# Redesigning a three-helix binder for a bacterial acyl-CoA-binding protein, mutation by mutation

The target is the acyl-CoA-binding protein from a Deltaproteobacteria bacterium, a small helical protein from a family that carries acyl-CoA esters. The sequence used here may be one domain of it.

Target sequence: MVLNDDFKSAAERVTQLPKRPPNDILLQLYALFKQSTVGDVTGDRPGFADFEGRAKFDAWNKLQGKSADEAKQEYISLVEKLEQDAAG

The site combines a greasy patch on the target's helices (F7, A11, V14, L26, L29, Y30, F33) with a charged rim (K8, R20, K34, E52, K56) and a loop from L17 to P22. The binder is a 90-residue minibinder with three helices. Its helix 2 lies over the patch, while helix 1 runs near the loop.

Starting binder sequence: NLEIERLKKDTKELRKKVKSGKYSTKSLAQEFFYLQLRHDYPEDIAETFAKQGDEEAKKIYKILKKIHKAVKKLEKLLKEYIKAEAEANQ

Predicted structure:
């Protein structure tokens, strides 16, 4: 399926963007990547002192129920938007 | 890899800020949060595709694992600084 190749290509390109994405967009990229590759978040929400872990868990949890294919399509679109924004 | 070079620089600079004692714990914790997220995301990507046999991803993952160790040491340093500040305020 071409979708998996396009997803891998997008994941490779996002690490070479000339401008770093804003943090809220990075959390969205993280969450979509995890939903695409792992599925629904499992386990306990990290403790209150683990700010980064809590933010990642919360972002991923919002995608609960989203299919892997749907998450991959959204991931690709977000990366393409970031590439368009960098180009002007 | 451009993000690897950025991560190395960010880790070194934040470590200096923590050791200086000149910055608020809130400011340092926020910067560390950003550093963690910026490191963890490319490491997850590299790990995922390295497990699928991608040779370039294996090389990237190895480098990011080394940076991960530096980030973990920085986390420990920051936690010690936060604890010391909290005790000084009591």
């Amino acid at each position: 399926m071409v979708l998996n190749d396009d997803f891998k290509s997008a994941a490779e390109r996002v690490t070479q963007l000339p401008k770093r994405p804003p943090n809220d967009i990075l959390l969205q990229l993280y969450a979509l990547f995890k939903q695409s590759t792992v599925g629904d978040v499992t386990g306990d929400r990290p403790g209150f002192a683990d700010f980064e872990g809590r933010a990642k868990f919360d972002a991923w949890n919002k995608l609960q129920g989203k299919s892997a294919d749907e998450a991959k399509q959204e991931y690709i679109s977000l990366v393409e938007k970031l590439e368009q924004d960098a180009a002007g | 890899n451009l993000e690897i070079e950025r991560l190395k620089k960010d880790t070194k600079e934040l470590r200096k800020k923590v050791k200086s004692g000149k910055y608020s714990t809130k400011s340092l914790a926020q910067e560390f949060f950003y550093l963690q997220l910026r490191h963890d995301y490319p490491e997850d990507i590299a790990e995922t595709f390295a497990k699928q046999g991608d040779e370039e991803a294996k090389k990237i993952y190895k480098i990011l694992k080394k940076i991960h160790k530096a980030v973990k040491k920085l986390e420990k340093l920051l936690k010690e600084y936060i604890k010391a500040e909290a005790e000084a305020n009591q």

Every structure and every change in binding described here is computed by a model that scores predicted interfaces; none has been measured. Each step alters the best design so far, called the parent.

## Y41V and I45L

Both residues sit on the binder's helix 2. Y41 packs against the target's V14, L29, Y30 and Y75 and hydrogen-bonds to Y75; I45 packs against A11 and F33. Does Y41V with I45L reduce the binder's predicted affinity for the target? Yes, by a large margin, so the parent stays. The model finds no reliable placement for either new side chain. Valine has no aromatic ring to fill the space among those target residues, which may contribute, though the two mutations can't be separated.

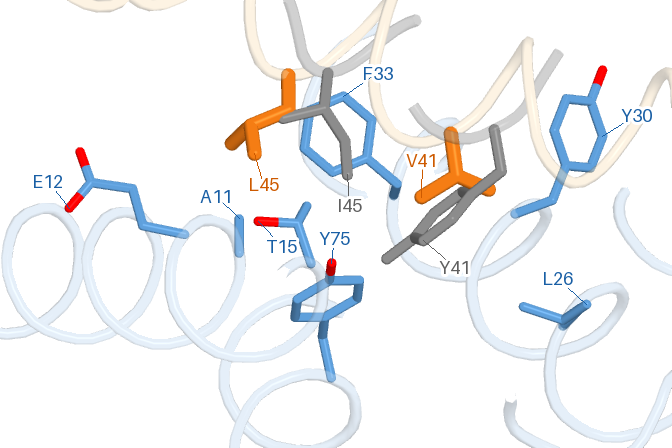
Y41V and I45L, with the old side chains in gray, the new ones in orange and target residues including A11, Y30, F33 and Y75 in blue. Dashes in these pictures mark polar contacts in a single prediction; a bond that most other predictions lack is treated as absent in the text.

## Y34Q and Q36K

On helix 2, Y34 rests on the target's N23 and Q36 on its E52. Is predicted binding to the target preserved, improved or reduced following Y34Q and Q36K? Reduced, plainly, and the parent is kept. Q34 has little left to do with N23. K36 does form a salt bridge with E52, but it also sits near the target's K56, and that like charge may offset some of the gain.

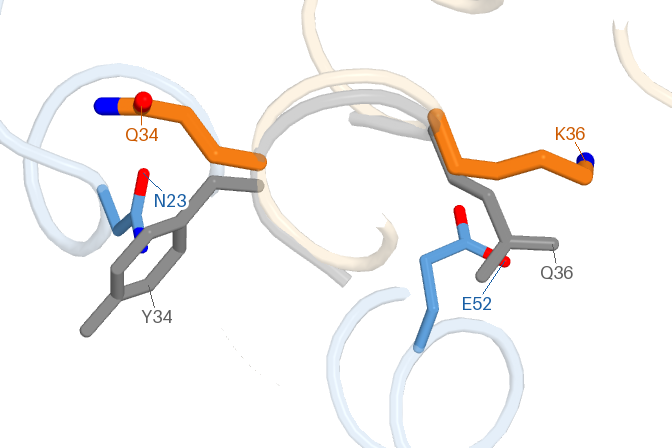
Y34Q and Q36K beside the target's N23 and E52.

## N1L

N1 begins the binder chain and only grazes the target's T15. Can you tell me, is the N1L variant predicted to be better, worse or the same as the parent for binding the target? Worse, so N1 stays. L1 makes no lasting contact, and R38 of the binder loses a hydrogen bond to N23. Leucine can't offer the polar side chain that asparagine can, but so slight a starting contact explains the result only in part.

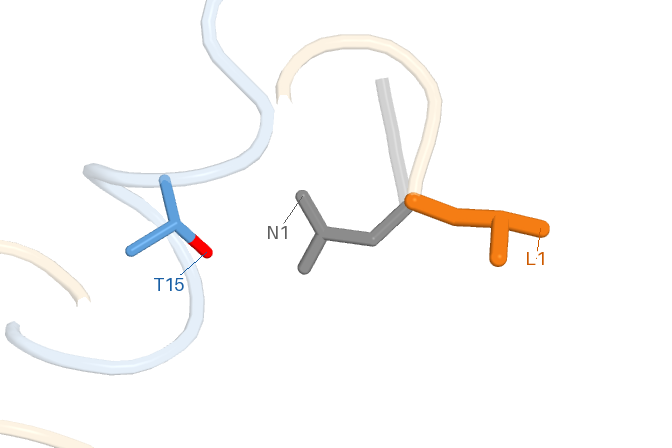
N1L near the target's T15.

## R6Q and Q36M

R6, on helix 1, hydrogen-bonds to the backbone of the target's L17 and P18 and lies along R20, despite the like charge. Q36 again covers E52. Would one anticipate the double mutant to bind the target less well than the parent? Yes, much weaker binding is predicted, and neither mutation is carried forward. Neither new side chain is placed with confidence, so the contacts can't say which one matters. Both swaps remove polar or charged groups suited to this rim, a possible factor.

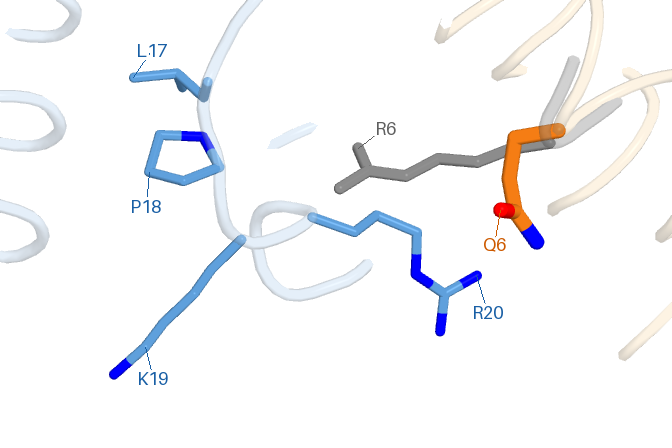
R6Q near the target's loop residues L17, P18, K19 and R20.

## Y34D and F49Q

Y34 still packs on N23. F49, further along helix 2, is buried against the target's F7, K8, A11 and F33. Does Y34D with F49Q reduce the predicted affinity for the target? Yes, severely, and the parent stands. The model can't place either replacement reliably. Polar glutamine is a poor match for the greasy surroundings of F49, which probably hurts, but Y34D may share the blame.

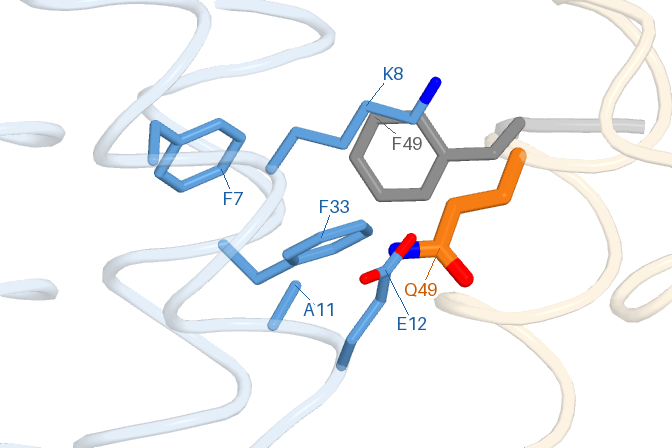
F49Q among the target's F7, K8, A11, E12 and F33.

## R6F and D54E

R6 has the loop contacts described above, and D54, in a binder loop, forms a salt bridge with the target's K8 while sitting near the like-charged E12. Is predicted binding preserved, improved or reduced following R6F and D54E? Preserved, with no gain to justify a new parent. F6 still covers R20 but no longer hydrogen-bonds to the loop; E54 keeps the salt bridge to K8, and N1 gains a hydrogen bond to T15. Losing the loop bonds may be balanced by removing a positive charge beside R20.

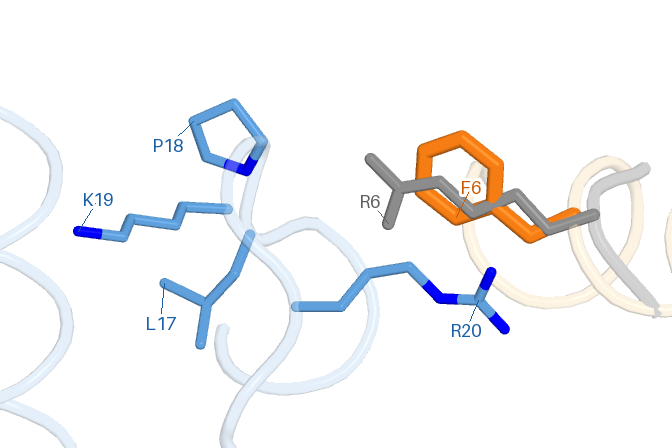
R6F beside the target's L17, P18, K19 and R20.

## D44Y

D44, on helix 2, sits at the edge of the target's Y30, F33 and K34, with only faint contact. Can you tell me, is the D44Y variant predicted to be better, worse or the same as the parent? Far worse, so D44 remains. This is despite new contacts: Y44 packs on F33 and K34 and hydrogen-bonds to K34. R38, elsewhere on the binder, loses its contacts with N23 and L26. Giving up a negative charge next to K34 may play a part, but the contacts don't account for so large a drop.

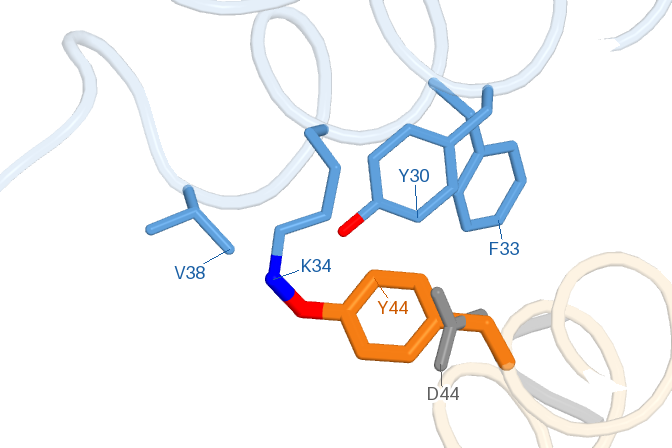
D44Y near the target's Y30, F33, K34 and V38.

## Q36M

Here the Q36 mutation appears alone, replacing the glutamine that lies on E52. Would one anticipate the Q36M variant to bind the target less well than the parent? Yes, much less well, according to the model, and Q36 is retained. M36 has no trustworthy placement. Methionine lacks glutamine's polar amide, a likely handicap beside charged E52. This one change is enough for a large predicted loss, while the effect of R6Q remains unknown.

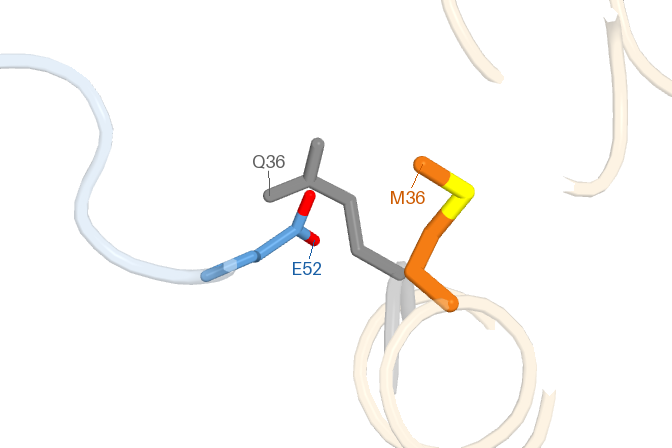
Q36M beside the target's E52.

## Y34H and Y41F

Y34 packs on N23; Y41 packs on V14, L29, Y30 and Y75, with a hydrogen bond to Y75. Does Y34H with Y41F reduce the predicted affinity for the target? No, it raises it, and both mutations enter the new parent. H34 keeps N23 and adds a hydrogen bond to the backbone of P21. F41 gives up the bond to Y75 but keeps all four packing partners, so the ring may matter more than the hydroxyl. The pair was never split, so the credit is shared.

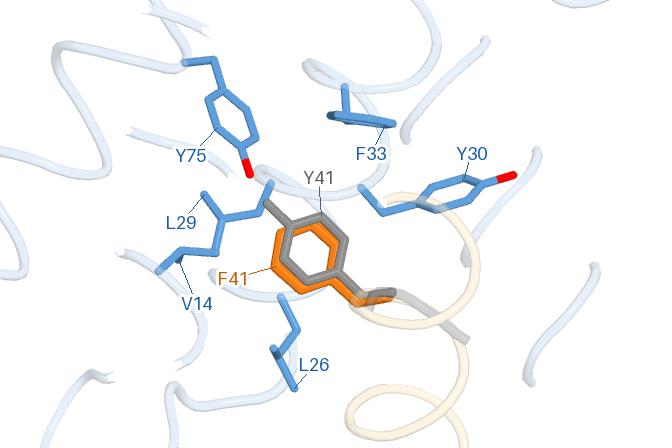
Y41F among target residues including V14, L29, Y30 and Y75.

## L2Y and L37M

L2, on helix 1, packs on the target's Q16. L37, on helix 2, packs on N23, L26, L27, E52 and K56, and its backbone hydrogen-bonds to E52. Is predicted binding preserved, improved or reduced following L2Y and L37M? Sharply reduced; both leucines stay. Y2 finds no stable partner, M37 loses N23 and the backbone bond, and the binder's N1 and E3 lose their hold on T15. The bulkier tyrosine may disturb this end of helix 1, though L37M could be equally responsible.

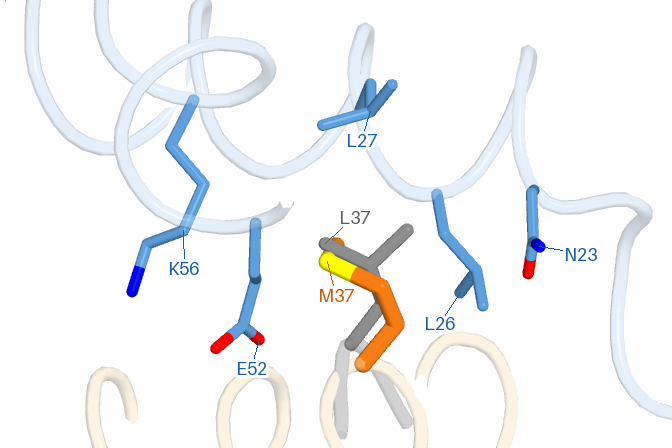
L37M near the target's N23, L26, L27, E52 and K56.

## E3Q and H34V

E3, on helix 1, packs on T15 and shares a backbone-to-backbone hydrogen bond with it. H34 packs on N23 and bonds to the backbone of P21. Can you tell me, is this double mutant predicted to be better, worse or the same as the parent? Worse, so both originals are kept. Q3 still packs on T15 but without the backbone bond, and V34 touches only N23. Valine's side chain can't hydrogen-bond to P21, a plausible cost, although E3Q may add its own.

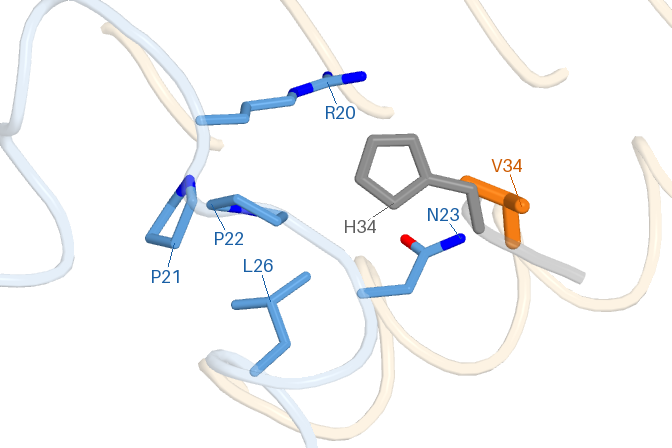
H34V near the target's R20, P21, P22, N23 and L26.

## P42T

P42 lies on helix 2 and scarcely meets the target's T15. Would one anticipate the P42T variant to bind the target less well than the parent? No; better binding is predicted, and T42 joins H34 and F41 in the new parent. T42 meets T15 no more than proline did. Elsewhere R38 gains L26, while L37 loses E52 and F41 loses Y75. These contacts don't explain the gain; threonine generally suits the inside of a helix better than proline, which may help.

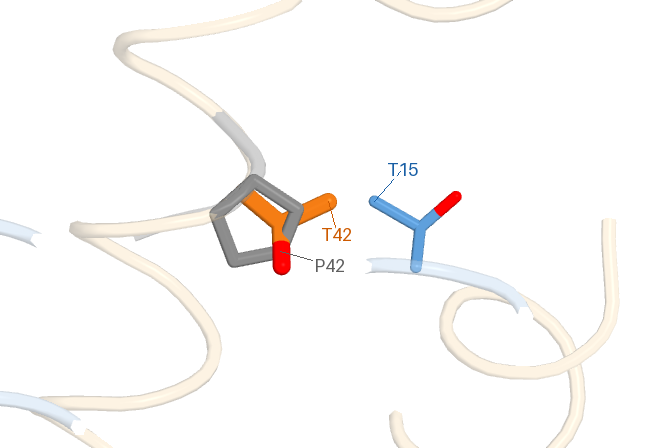
P42T near the target's T15.

## F33Y

F33, on helix 2, packs on the target's N23, F51, E52 and A55. Does F33Y reduce the predicted affinity for the target? No, it leaves it about the same, and the parent keeps F33. Y33 holds on to all but A55, and L37 regains E52. The aromatic ring is preserved, which fits the small effect.

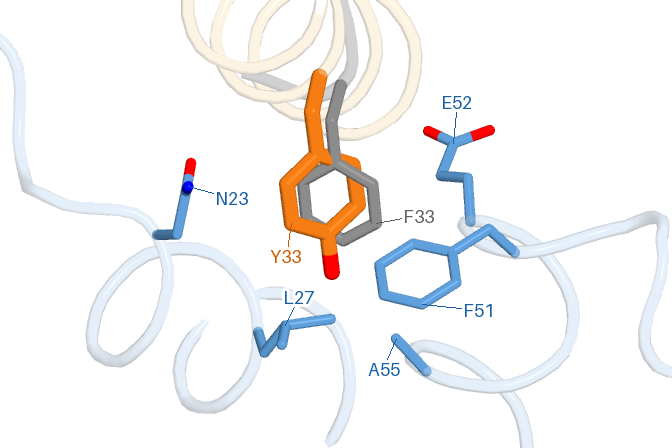
F33Y among the target's N23, L27, F51, E52 and A55.

## H34F

H34 now packs on both R20 and N23 and still hydrogen-bonds to the backbone of P21. Is predicted binding preserved, improved or reduced following H34F? Reduced, and heavily, so the histidine stays. F34 retains only N23. Phenylalanine has a ring but no polar group to bond with P21, a likely cause. D44 gains a salt bridge with K34, which evidently doesn't compensate.

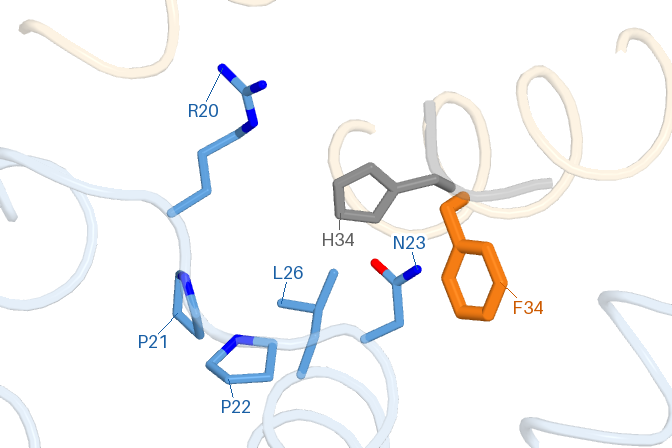
H34F near the target's R20, P21, P22, N23 and L26.

## A29E

A29 is on helix 2, away from the target. Can you tell me, is the A29E variant predicted to be better, worse or the same as the parent? About the same, and A29 is kept. E29 makes no lasting contact either, which is consistent with a position outside the interface.

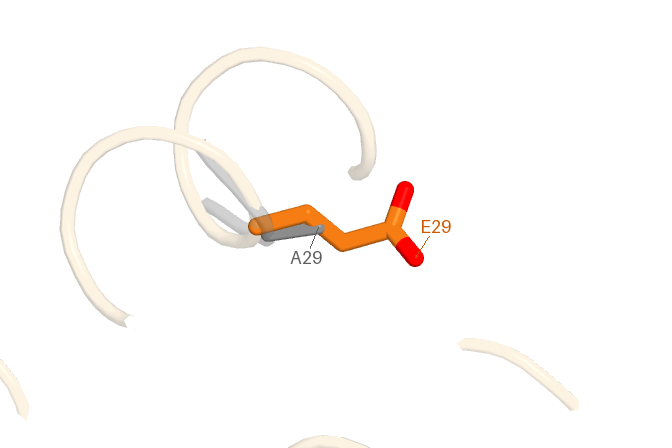
A29E, with no target residue close enough to be drawn.

## D44E and I82A

D44 packs on the target's F33, and I82, on helix 3, touches nothing on the target. Would one anticipate this double mutant to bind the target less well than the parent? No; stronger binding is predicted, and both mutations are carried forward. E44 keeps F33 and adds packing and a salt bridge with K34, within the reach of its longer acidic side chain. A82 makes no contact, so its share in the gain is unknown.

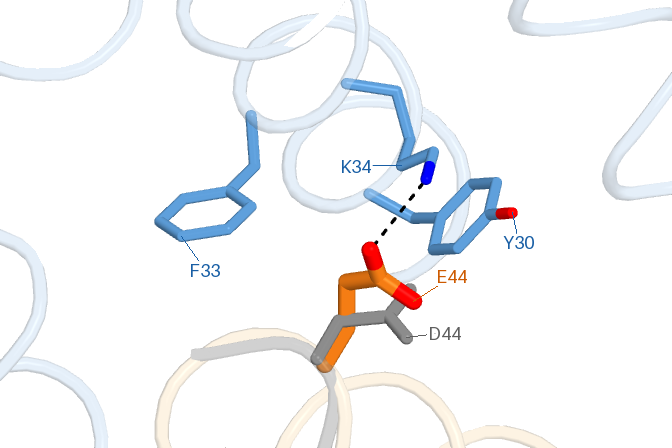
D44E near the target's Y30, F33 and K34.

## The final design

The last parent is the overall best, with Y34H, Y41F, P42T, D44E and I82A. Its binding is predicted to be far better than the starting design's.

Final binder sequence: NLEIERLKKDTKELRKKVKSGKYSTKSLAQEFFHLQLRHDFTEEIAETFAKQGDEEAKKIYKILKKIHKAVKKLEKLLKEYAKAEAEANQ

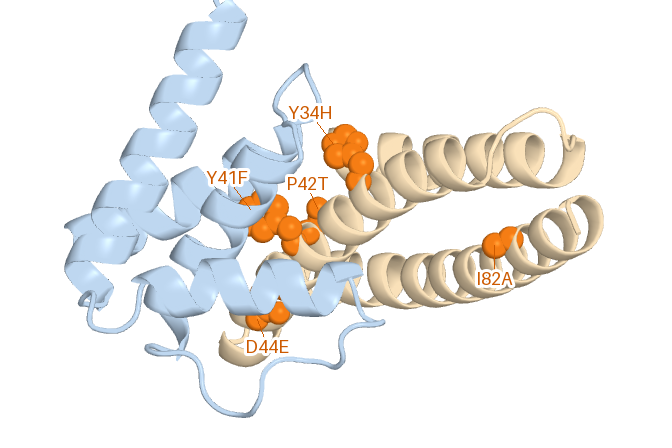
The final complex, with the target in pale blue, the binder in pale orange and the side chains changed from the start as orange spheres.

## What this target wants from a binder

The predictions favor a helix 2 that is greasy in the middle and polar at its edges. F33, L37, F41, I45 and F49 carry the hydrophobic contacts. Position 41 appears to want an aromatic ring, position 33 accepts phenylalanine or tyrosine, and F49 is best left alone, though its only replacement came paired with another.

Position 34 favors histidine, which can both pack on N23 and bond to the backbone of P21; valine, in a pair, and phenylalanine, alone, fared worse. Position 36 favors glutamine beside E52: methionine is strongly disfavored, and lysine did no good in its pair. At position 44, an acid facing K34 looks better than tyrosine, with glutamate the leading choice.

At the rim, D10 pairs with R20, D40 with K56 and D54 with K8, so acids opposite the target's basic residues are worth keeping. R6 grips the loop backbone, yet phenylalanine was tolerated there alongside D54E. N1, L2 and E3 line up along T15 and Q16, and changes there coincided with losses, only N1L being tested alone.

The predictions advise against trading rings for small or polar side chains in the greasy center, and against greasy ones beside E52. They also warn that added contacts don't guarantee a gain, as D44Y shows, and that a residue barely touching the target, such as P42, can still matter.